The target is a helix-turn-helix type 11 domain-containing protein from Chloroflexota.

Target sequence: MGRRPSQGRLDKYEEIIPEHPDTIRPSQIAQFLQVSRSTVQRDLPALEEQGTLLIEDNRGLLSLFRRRG

Starting nanobody, numbered sequentially along the chain: QVQLQESGGGLVQAGGSLRLSCAASGSTFSINIMGWYRQAPGKQRELVAAINSSRITIYANSVKGRFTISRDNAANTVYLQMNSLKPEDTAVYYCNVDLRISEDGYEGYWGQGTQVTVSS

Predicted complex (target, then binder):
Amino acid sequence: MGRRPSQGRLDKYEEIIPEHPDTIRPSQIAQFLQVSRSTVQRDLPALEEQGTLLIEDNRGLLSLFRRRG
Amino acid sequence: QVQLQESGGGLVQAGGSLRLSCAASGSTFSINIMGWYRQAPGKQRELVAAINSSRITIYANSVKGRFTISRDNAANTVYLQMNSLKPEDTAVYYCNVDLRISEDGYEGYWGQGTQVTVSS
Repeated sequence: MGRRPSQGRLDKYEEIIPEHPDTIRPSQIAQFLQVSRSTVQRDLPALEEQGTLLIEDNRGLLSLFRRRG
Repeated sequence: QVQLQESGGGLVQAGGSLRLSCAASGSTFSINIMGWYRQAPGKQRELVAAINSSRITIYANSVKGRFTISRDNAANTVYLQMNSLKPEDTAVYYCNVDLRISEDGYEGYWGQGTQVTVSS
């Protein structure tokens, strides 16, 4: 139902969310991208739909999982 | 069309310092996000540091406490002060800037890269 973000913003998430085990808070992402926290939460499903492997820990902190070749 | 002019890379001994600069031109609006990324041979490009128009910053954990990003909004220029350099910091460093083109989108521009080499 929600608005799909542009590819440019989806790419920015992949650039700023660190690889596991380093983490970032969704609120840090929101503050940095100058969007609402709810916008970040709505964007995460779109990011996962394009194949980005997100890890969310039990405190809600985000990291990327990247396969090593 | 945004054009990026990078400078400040080079060869330095471990423990030394370098200051990278990247000036953006060709935009009639303030640039929203400016940053530095790096890529070492055989590795993926990674974020080093980024700074937004309100000067909120993000750093890779590997550089926290050693590197400082800053920006001059009037000059559309981003800087990376790199102190206590280690051989592991050796990489091509890329300037990146993003314009917010809509409520939901960004348009990004990349520099050509500048080599930083840290010898032991």

All structures and outcomes here are computed predictions, and no binding has been measured.

Step 1 makes A50L and N52V in the binder's CDR2. Both original residues rest against target F32, and N52 hydrogen-bonds to the backbone of target Q31 and F32. The pair appears to leave predicted affinity lower, and the starting design remains the incumbent. The variant cannot be placed reliably. Valine lacks asparagine's hydrogen-bonding amide and leucine may crowd the site, but their effects are not separated.

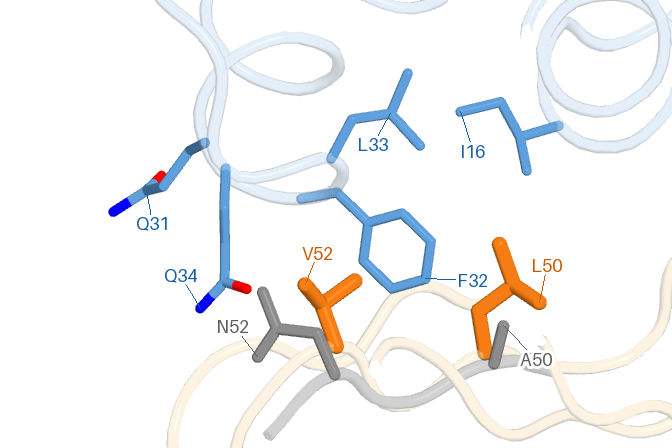
N52V and A50L laid onto the earlier pose near target Q31 and F32, with old side chains gray, new ones orange and target residues blue. Only one of the repeated predictions is pictured each time, with dashes for its possible hydrogen bonds; the text goes by what most predictions agree on, which may be fewer bonds.

Step 2 makes G105D and Y106L in CDR3. G105 grazes target S6 and R9, while Y106 lies against target R9 and L33 and hydrogen-bonds to the L33 backbone. Together they help predicted binding greatly, and both are carried forward. D105 contacts and hydrogen-bonds to S6, while L106 keeps the R9 contact and bonds to S6 through its backbone. Binder R100 shifts its backbone partner from target Q34 to L33. The loop probably gains a firmer anchor, though neither substitution can be credited alone.

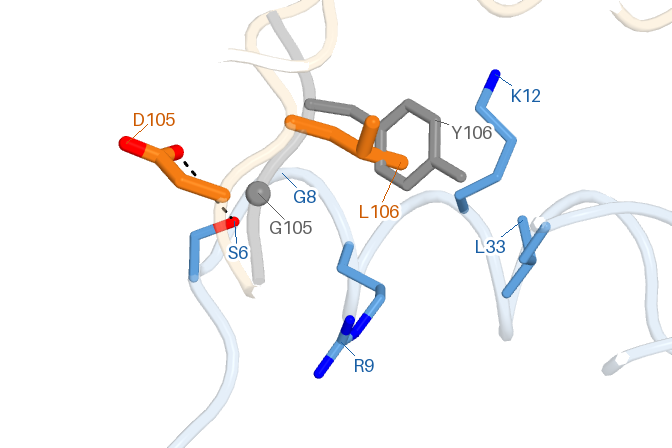
Y106L and G105D near target S6, R9 and L33.

Step 3 makes D98Y and D105Y in CDR3, where D98 forms a salt bridge with target K12 and D105 bonds to target S6. Upon substitution, the complex is predicted to form far less readily. No dependable pose emerges. Replacing small acids with bulky rings plausibly suits this basic surface poorly.

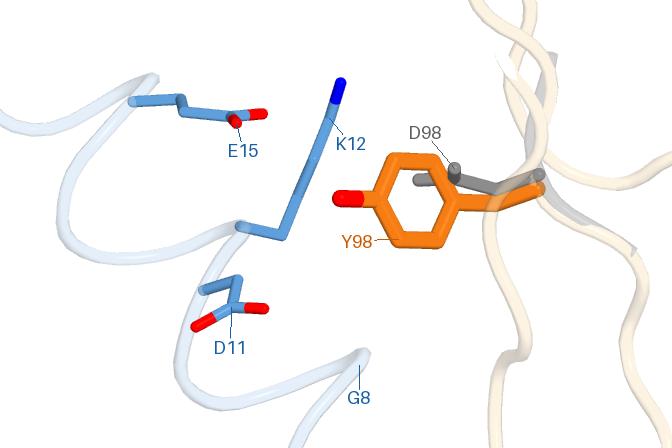
D98Y near target K12 and E15.

Step 4 makes R100S and L106Q in CDR3. R100 bonds to the target L33 backbone, close to the like-charged target R9, and L106 contacts R9 and S6. For this pair, the model expects binding to fall sharply. The pose is again uncertain. Losing arginine's reach or leucine's nonpolar surface may outweigh any relief of charge repulsion.

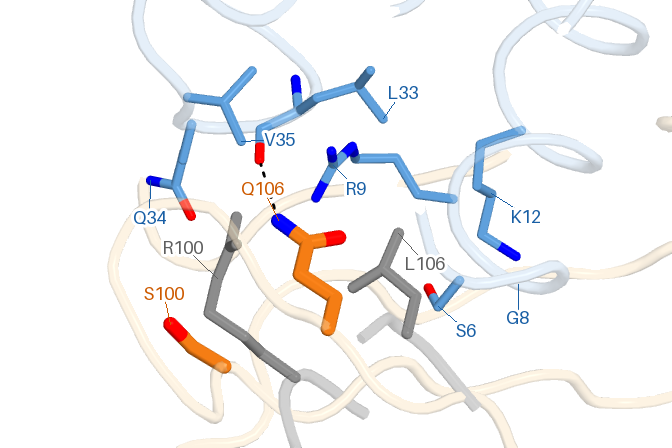
L106Q and R100S near target S6, R9 and L33.

Step 5 makes L106T alone, replacing the leucine that meets target R9 and S6. Predicted binding moves steeply downward. T106 only brushes target G8 and R9, and the hydrogen bonds from binder D105 to S6 and binder Y37 to target K12 disappear. Threonine is probably too short and polar to seat the loop against this helix.

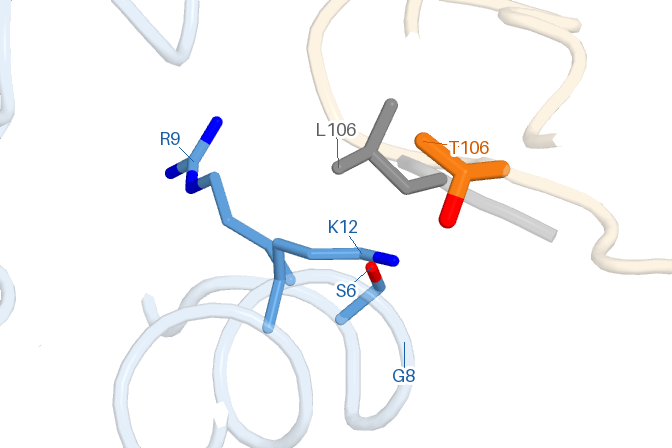
L106T near target S6, G8 and R9.

Step 6 makes D105V and L106V, at the CDR3 residues that contact target S6 and R9, respectively. Predicted binding trails that of the incumbent. V105 touches S6 without a hydrogen bond, V106 keeps its backbone bond and contacts target G8 and R9, and binder D104 loses its salt bridge to R9. The added nonpolar contact seems not to compensate for the polar losses.

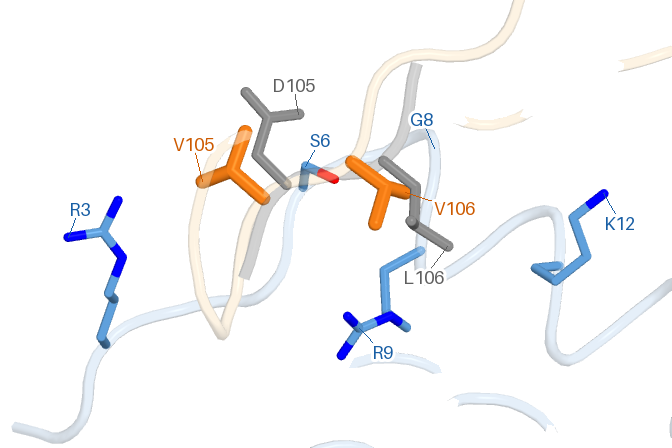
L106V and D105V near target S6, G8 and R9.

Step 7 makes I58L in CDR2, where isoleucine sits against target I16 and F32. The substitution appears to leave predicted affinity higher and joins the incumbent. L58 keeps both contacts and reaches target I24, although some CDR3 backbone bonds to target S6 lapse. Branching farther from the backbone probably fits this hydrophobic patch better.

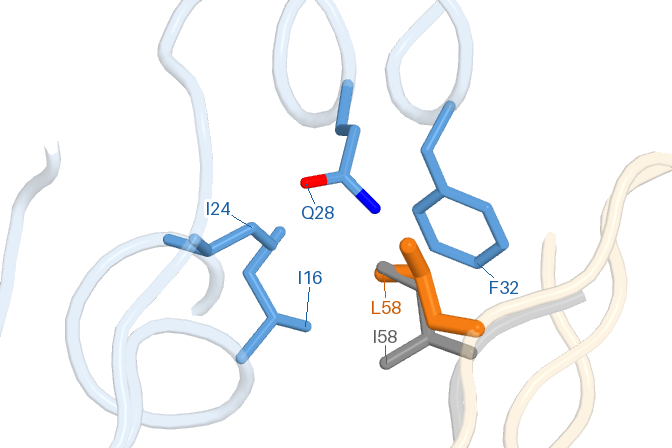
I58L near target I16, I24 and F32.

Step 8 makes A50G and I56F in CDR2, where A50 contacts target F32 and I56 contacts target Q31. The pair helps predicted binding and is carried forward. G50 hardly meets F32, while F56 spreads across target Q28, Q31 and F32. The ring's broad face may supply the gain, or glycine may make useful room.

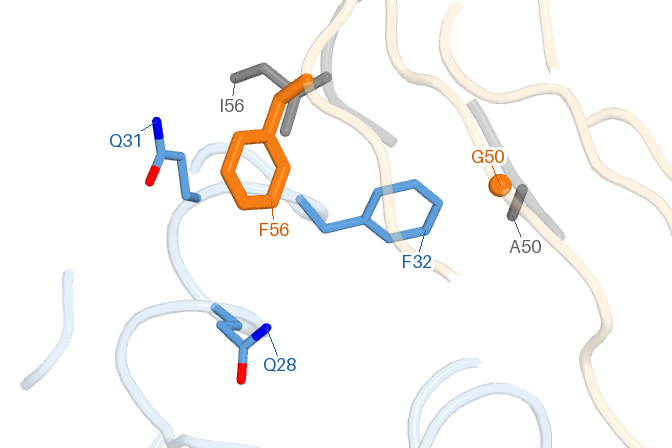
I56F and A50G near target Q28, Q31 and F32.

Step 9 makes G50L, at the glycine that skims target F32. Upon this change, the complex is predicted to form far less readily. L50 does contact F32, but around target E15, binder Y37 and R45 gain polar contacts and binder W110 loses its packing. Leucine may act as a wedge that shifts the interface, consistent with step 1.

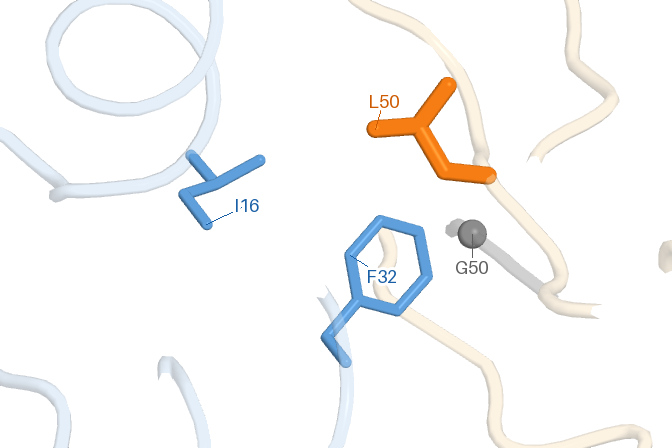
G50L near target I16 and F32.

Step 10 makes N32S in CDR1 and S54I in CDR2. N32 lightly touches target Q34, and S54 hydrogen-bonds to it. For these substitutions, the model expects binding to hold, and the incumbent stays. Both new residues only graze Q34. The S54 bond seems dispensable here, perhaps because binder S53 also bonds to Q34.

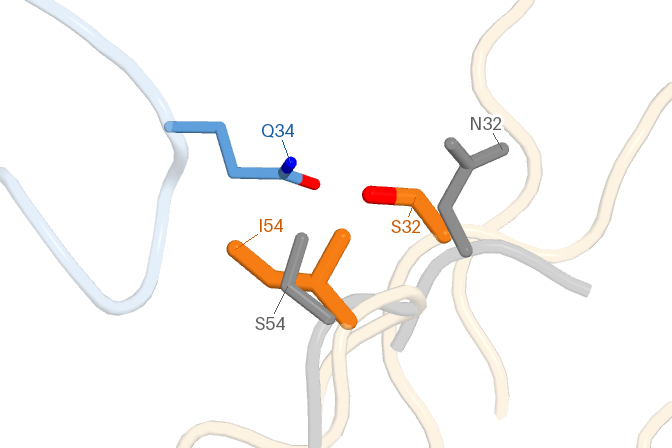
S54I and N32S near target Q34.

Step 11 makes I51H in CDR2, at a residue with marginal contact to target F32. The predicted direction for binding is downward. H51 is equally peripheral, but binder N52, L58 and N61 lose contacts with target F32, I16 and D22, respectively. The effect is probably indirect, with isoleucine supporting the loop's shape.

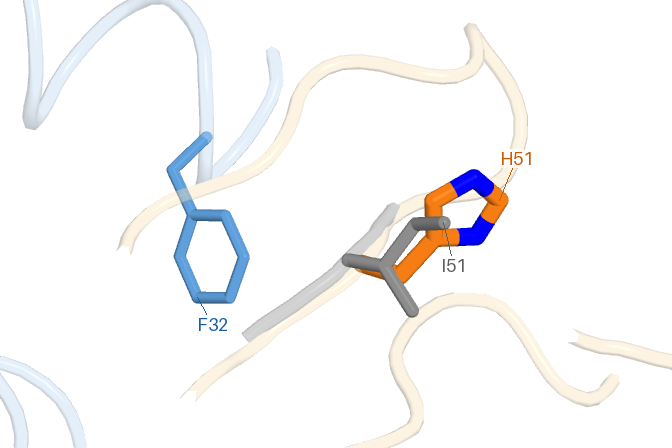
I51H near target F32.

Step 12 makes I33M in CDR1 and L58M in CDR2. Both original residues contact target F32, and L58 also meets target I16 and I24. Predicted binding falls far behind that of the incumbent. M33 adds target K12 and L33, while M58 retains leucine's partners. These contacts do not explain the decline, though methionine's flexibility may carry a cost.

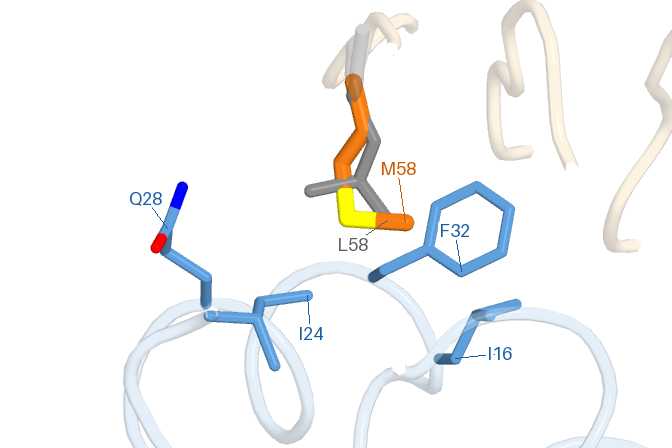
L58M near target I16, I24 and F32.

Step 13 makes D104N and L106Y in CDR3. D104 forms a salt bridge with target R9 and a backbone bond to target S6, and L106 now rests on target K12. The pair appears to leave predicted affinity lower. N104 reduces the salt bridge to a hydrogen bond. Y106 returns to R9 and the target L33 backbone, while binder R100 loses its bond there. Either the missing charge or competition for L33 could be responsible.

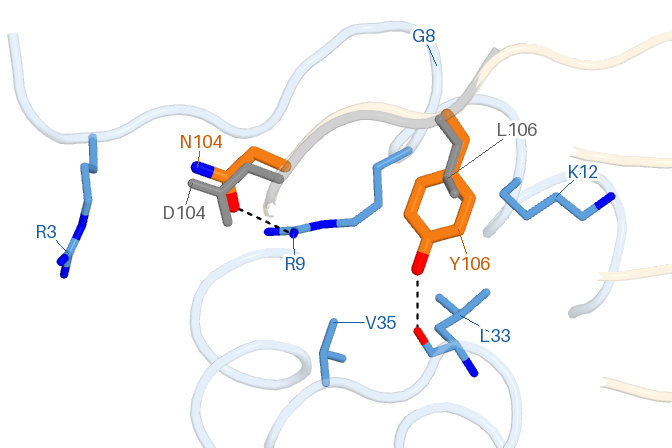
L106Y and D104N near target R9, K12 and L33.

Step 14 makes D105S and L106M, where D105 bonds to target S6 and L106 lies on target K12. Predicted binding is essentially unchanged, and neither is kept. S105 scarcely reaches S6, but M106 bonds to it through its backbone and spans target G8, R9 and K12. Binder D104 also gains contacts, so gains and losses may cancel.

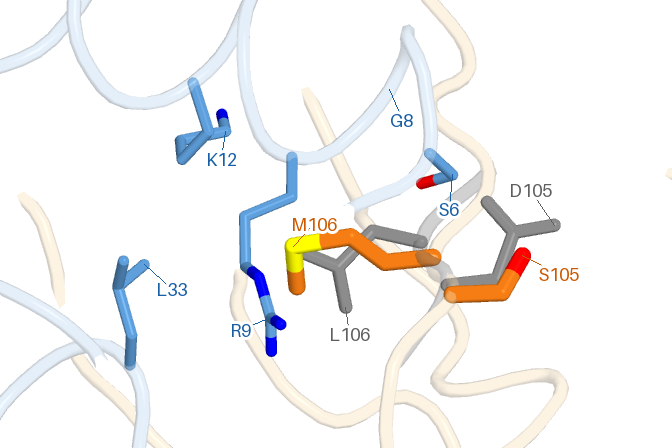
L106M and D105S near target S6, R9 and K12.

Step 15 makes I33D, at the CDR1 residue lying against target F32. Upon substitution, the complex is predicted to form about as readily, and the incumbent stands. D33 keeps F32 and forms a salt bridge with target K12. Other polar contacts appear, but binder D104 loses its bridge to target R9 and binder L58 leaves target I16, possibly offsetting the benefit.

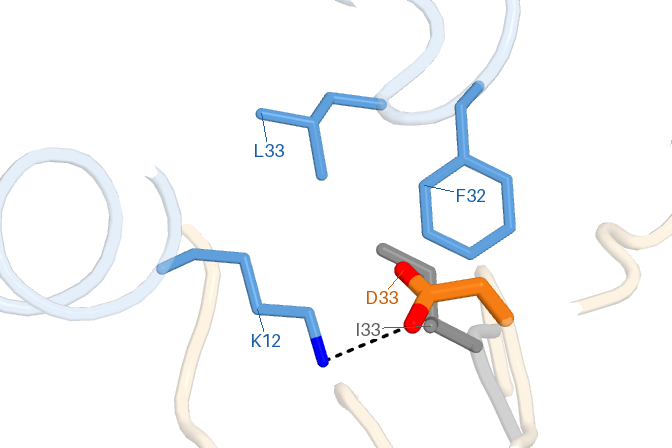
I33D near target K12 and F32.

Step 16 makes L58F, replacing the leucine against target I16, I24 and F32. For L58F, the model expects binding to fall sharply. F58 has the same partners, but binder N52 loses its packing on F32 and binder L106 leaves target K12. The ring is probably too bulky, displacing contacts elsewhere.

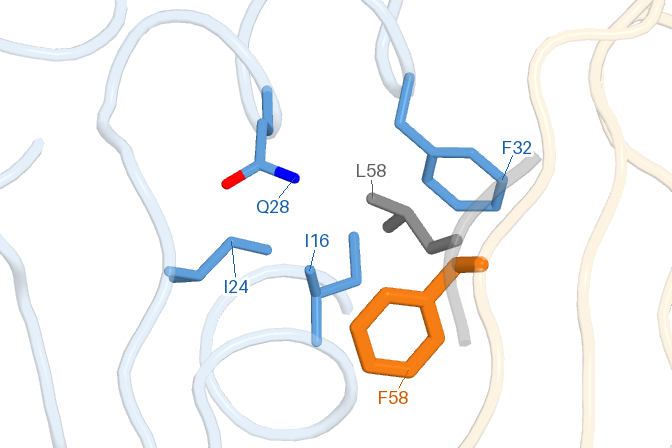
L58F near target I16, I24 and F32.

The best design comes from step 8 and carries A50G, I56F, I58L, G105D and Y106L. Its modelled interface is confident, and its predicted binding is far better than the starting design's.

Final sequence: QVQLQESGGGLVQAGGSLRLSCAASGSTFSINIMGWYRQAPGKQRELVAGINSSRFTLYANSVKGRFTISRDNAANTVYLQMNSLKPEDTAVYYCNVDLRISEDDLEGYWGQGTQVTVSS

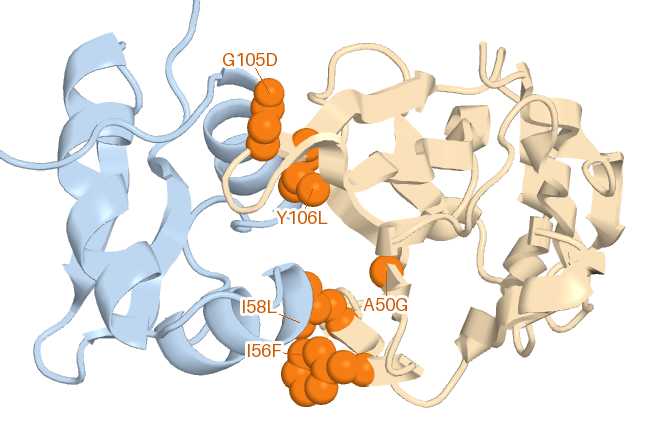
The whole final complex, with the target pale blue, the binder pale orange and the changed side chains as orange spheres.

The predictions favor a close nonpolar fit around target I16, I24 and F32, with leucine at binder position 58, phenylalanine at 56 paired with glycine at 50, and isoleucine supporting the loop at 51. Beside this patch, binder N52 bonds to the target backbone. Along the target's basic helix, they favor acids at binder 98 and 104 facing K12 and R9, and aspartate at 105 facing S6, although these were tested only in pairs. Binder position 106 does best with a long nonpolar side chain, leucine or possibly methionine, while 32 and 54 appear tolerant and 33 accepts aspartate. The predictions disfavor bulk at 50, a ring at 58, histidine at 51, a short polar residue at 106 and methionines at 33 and 58 together.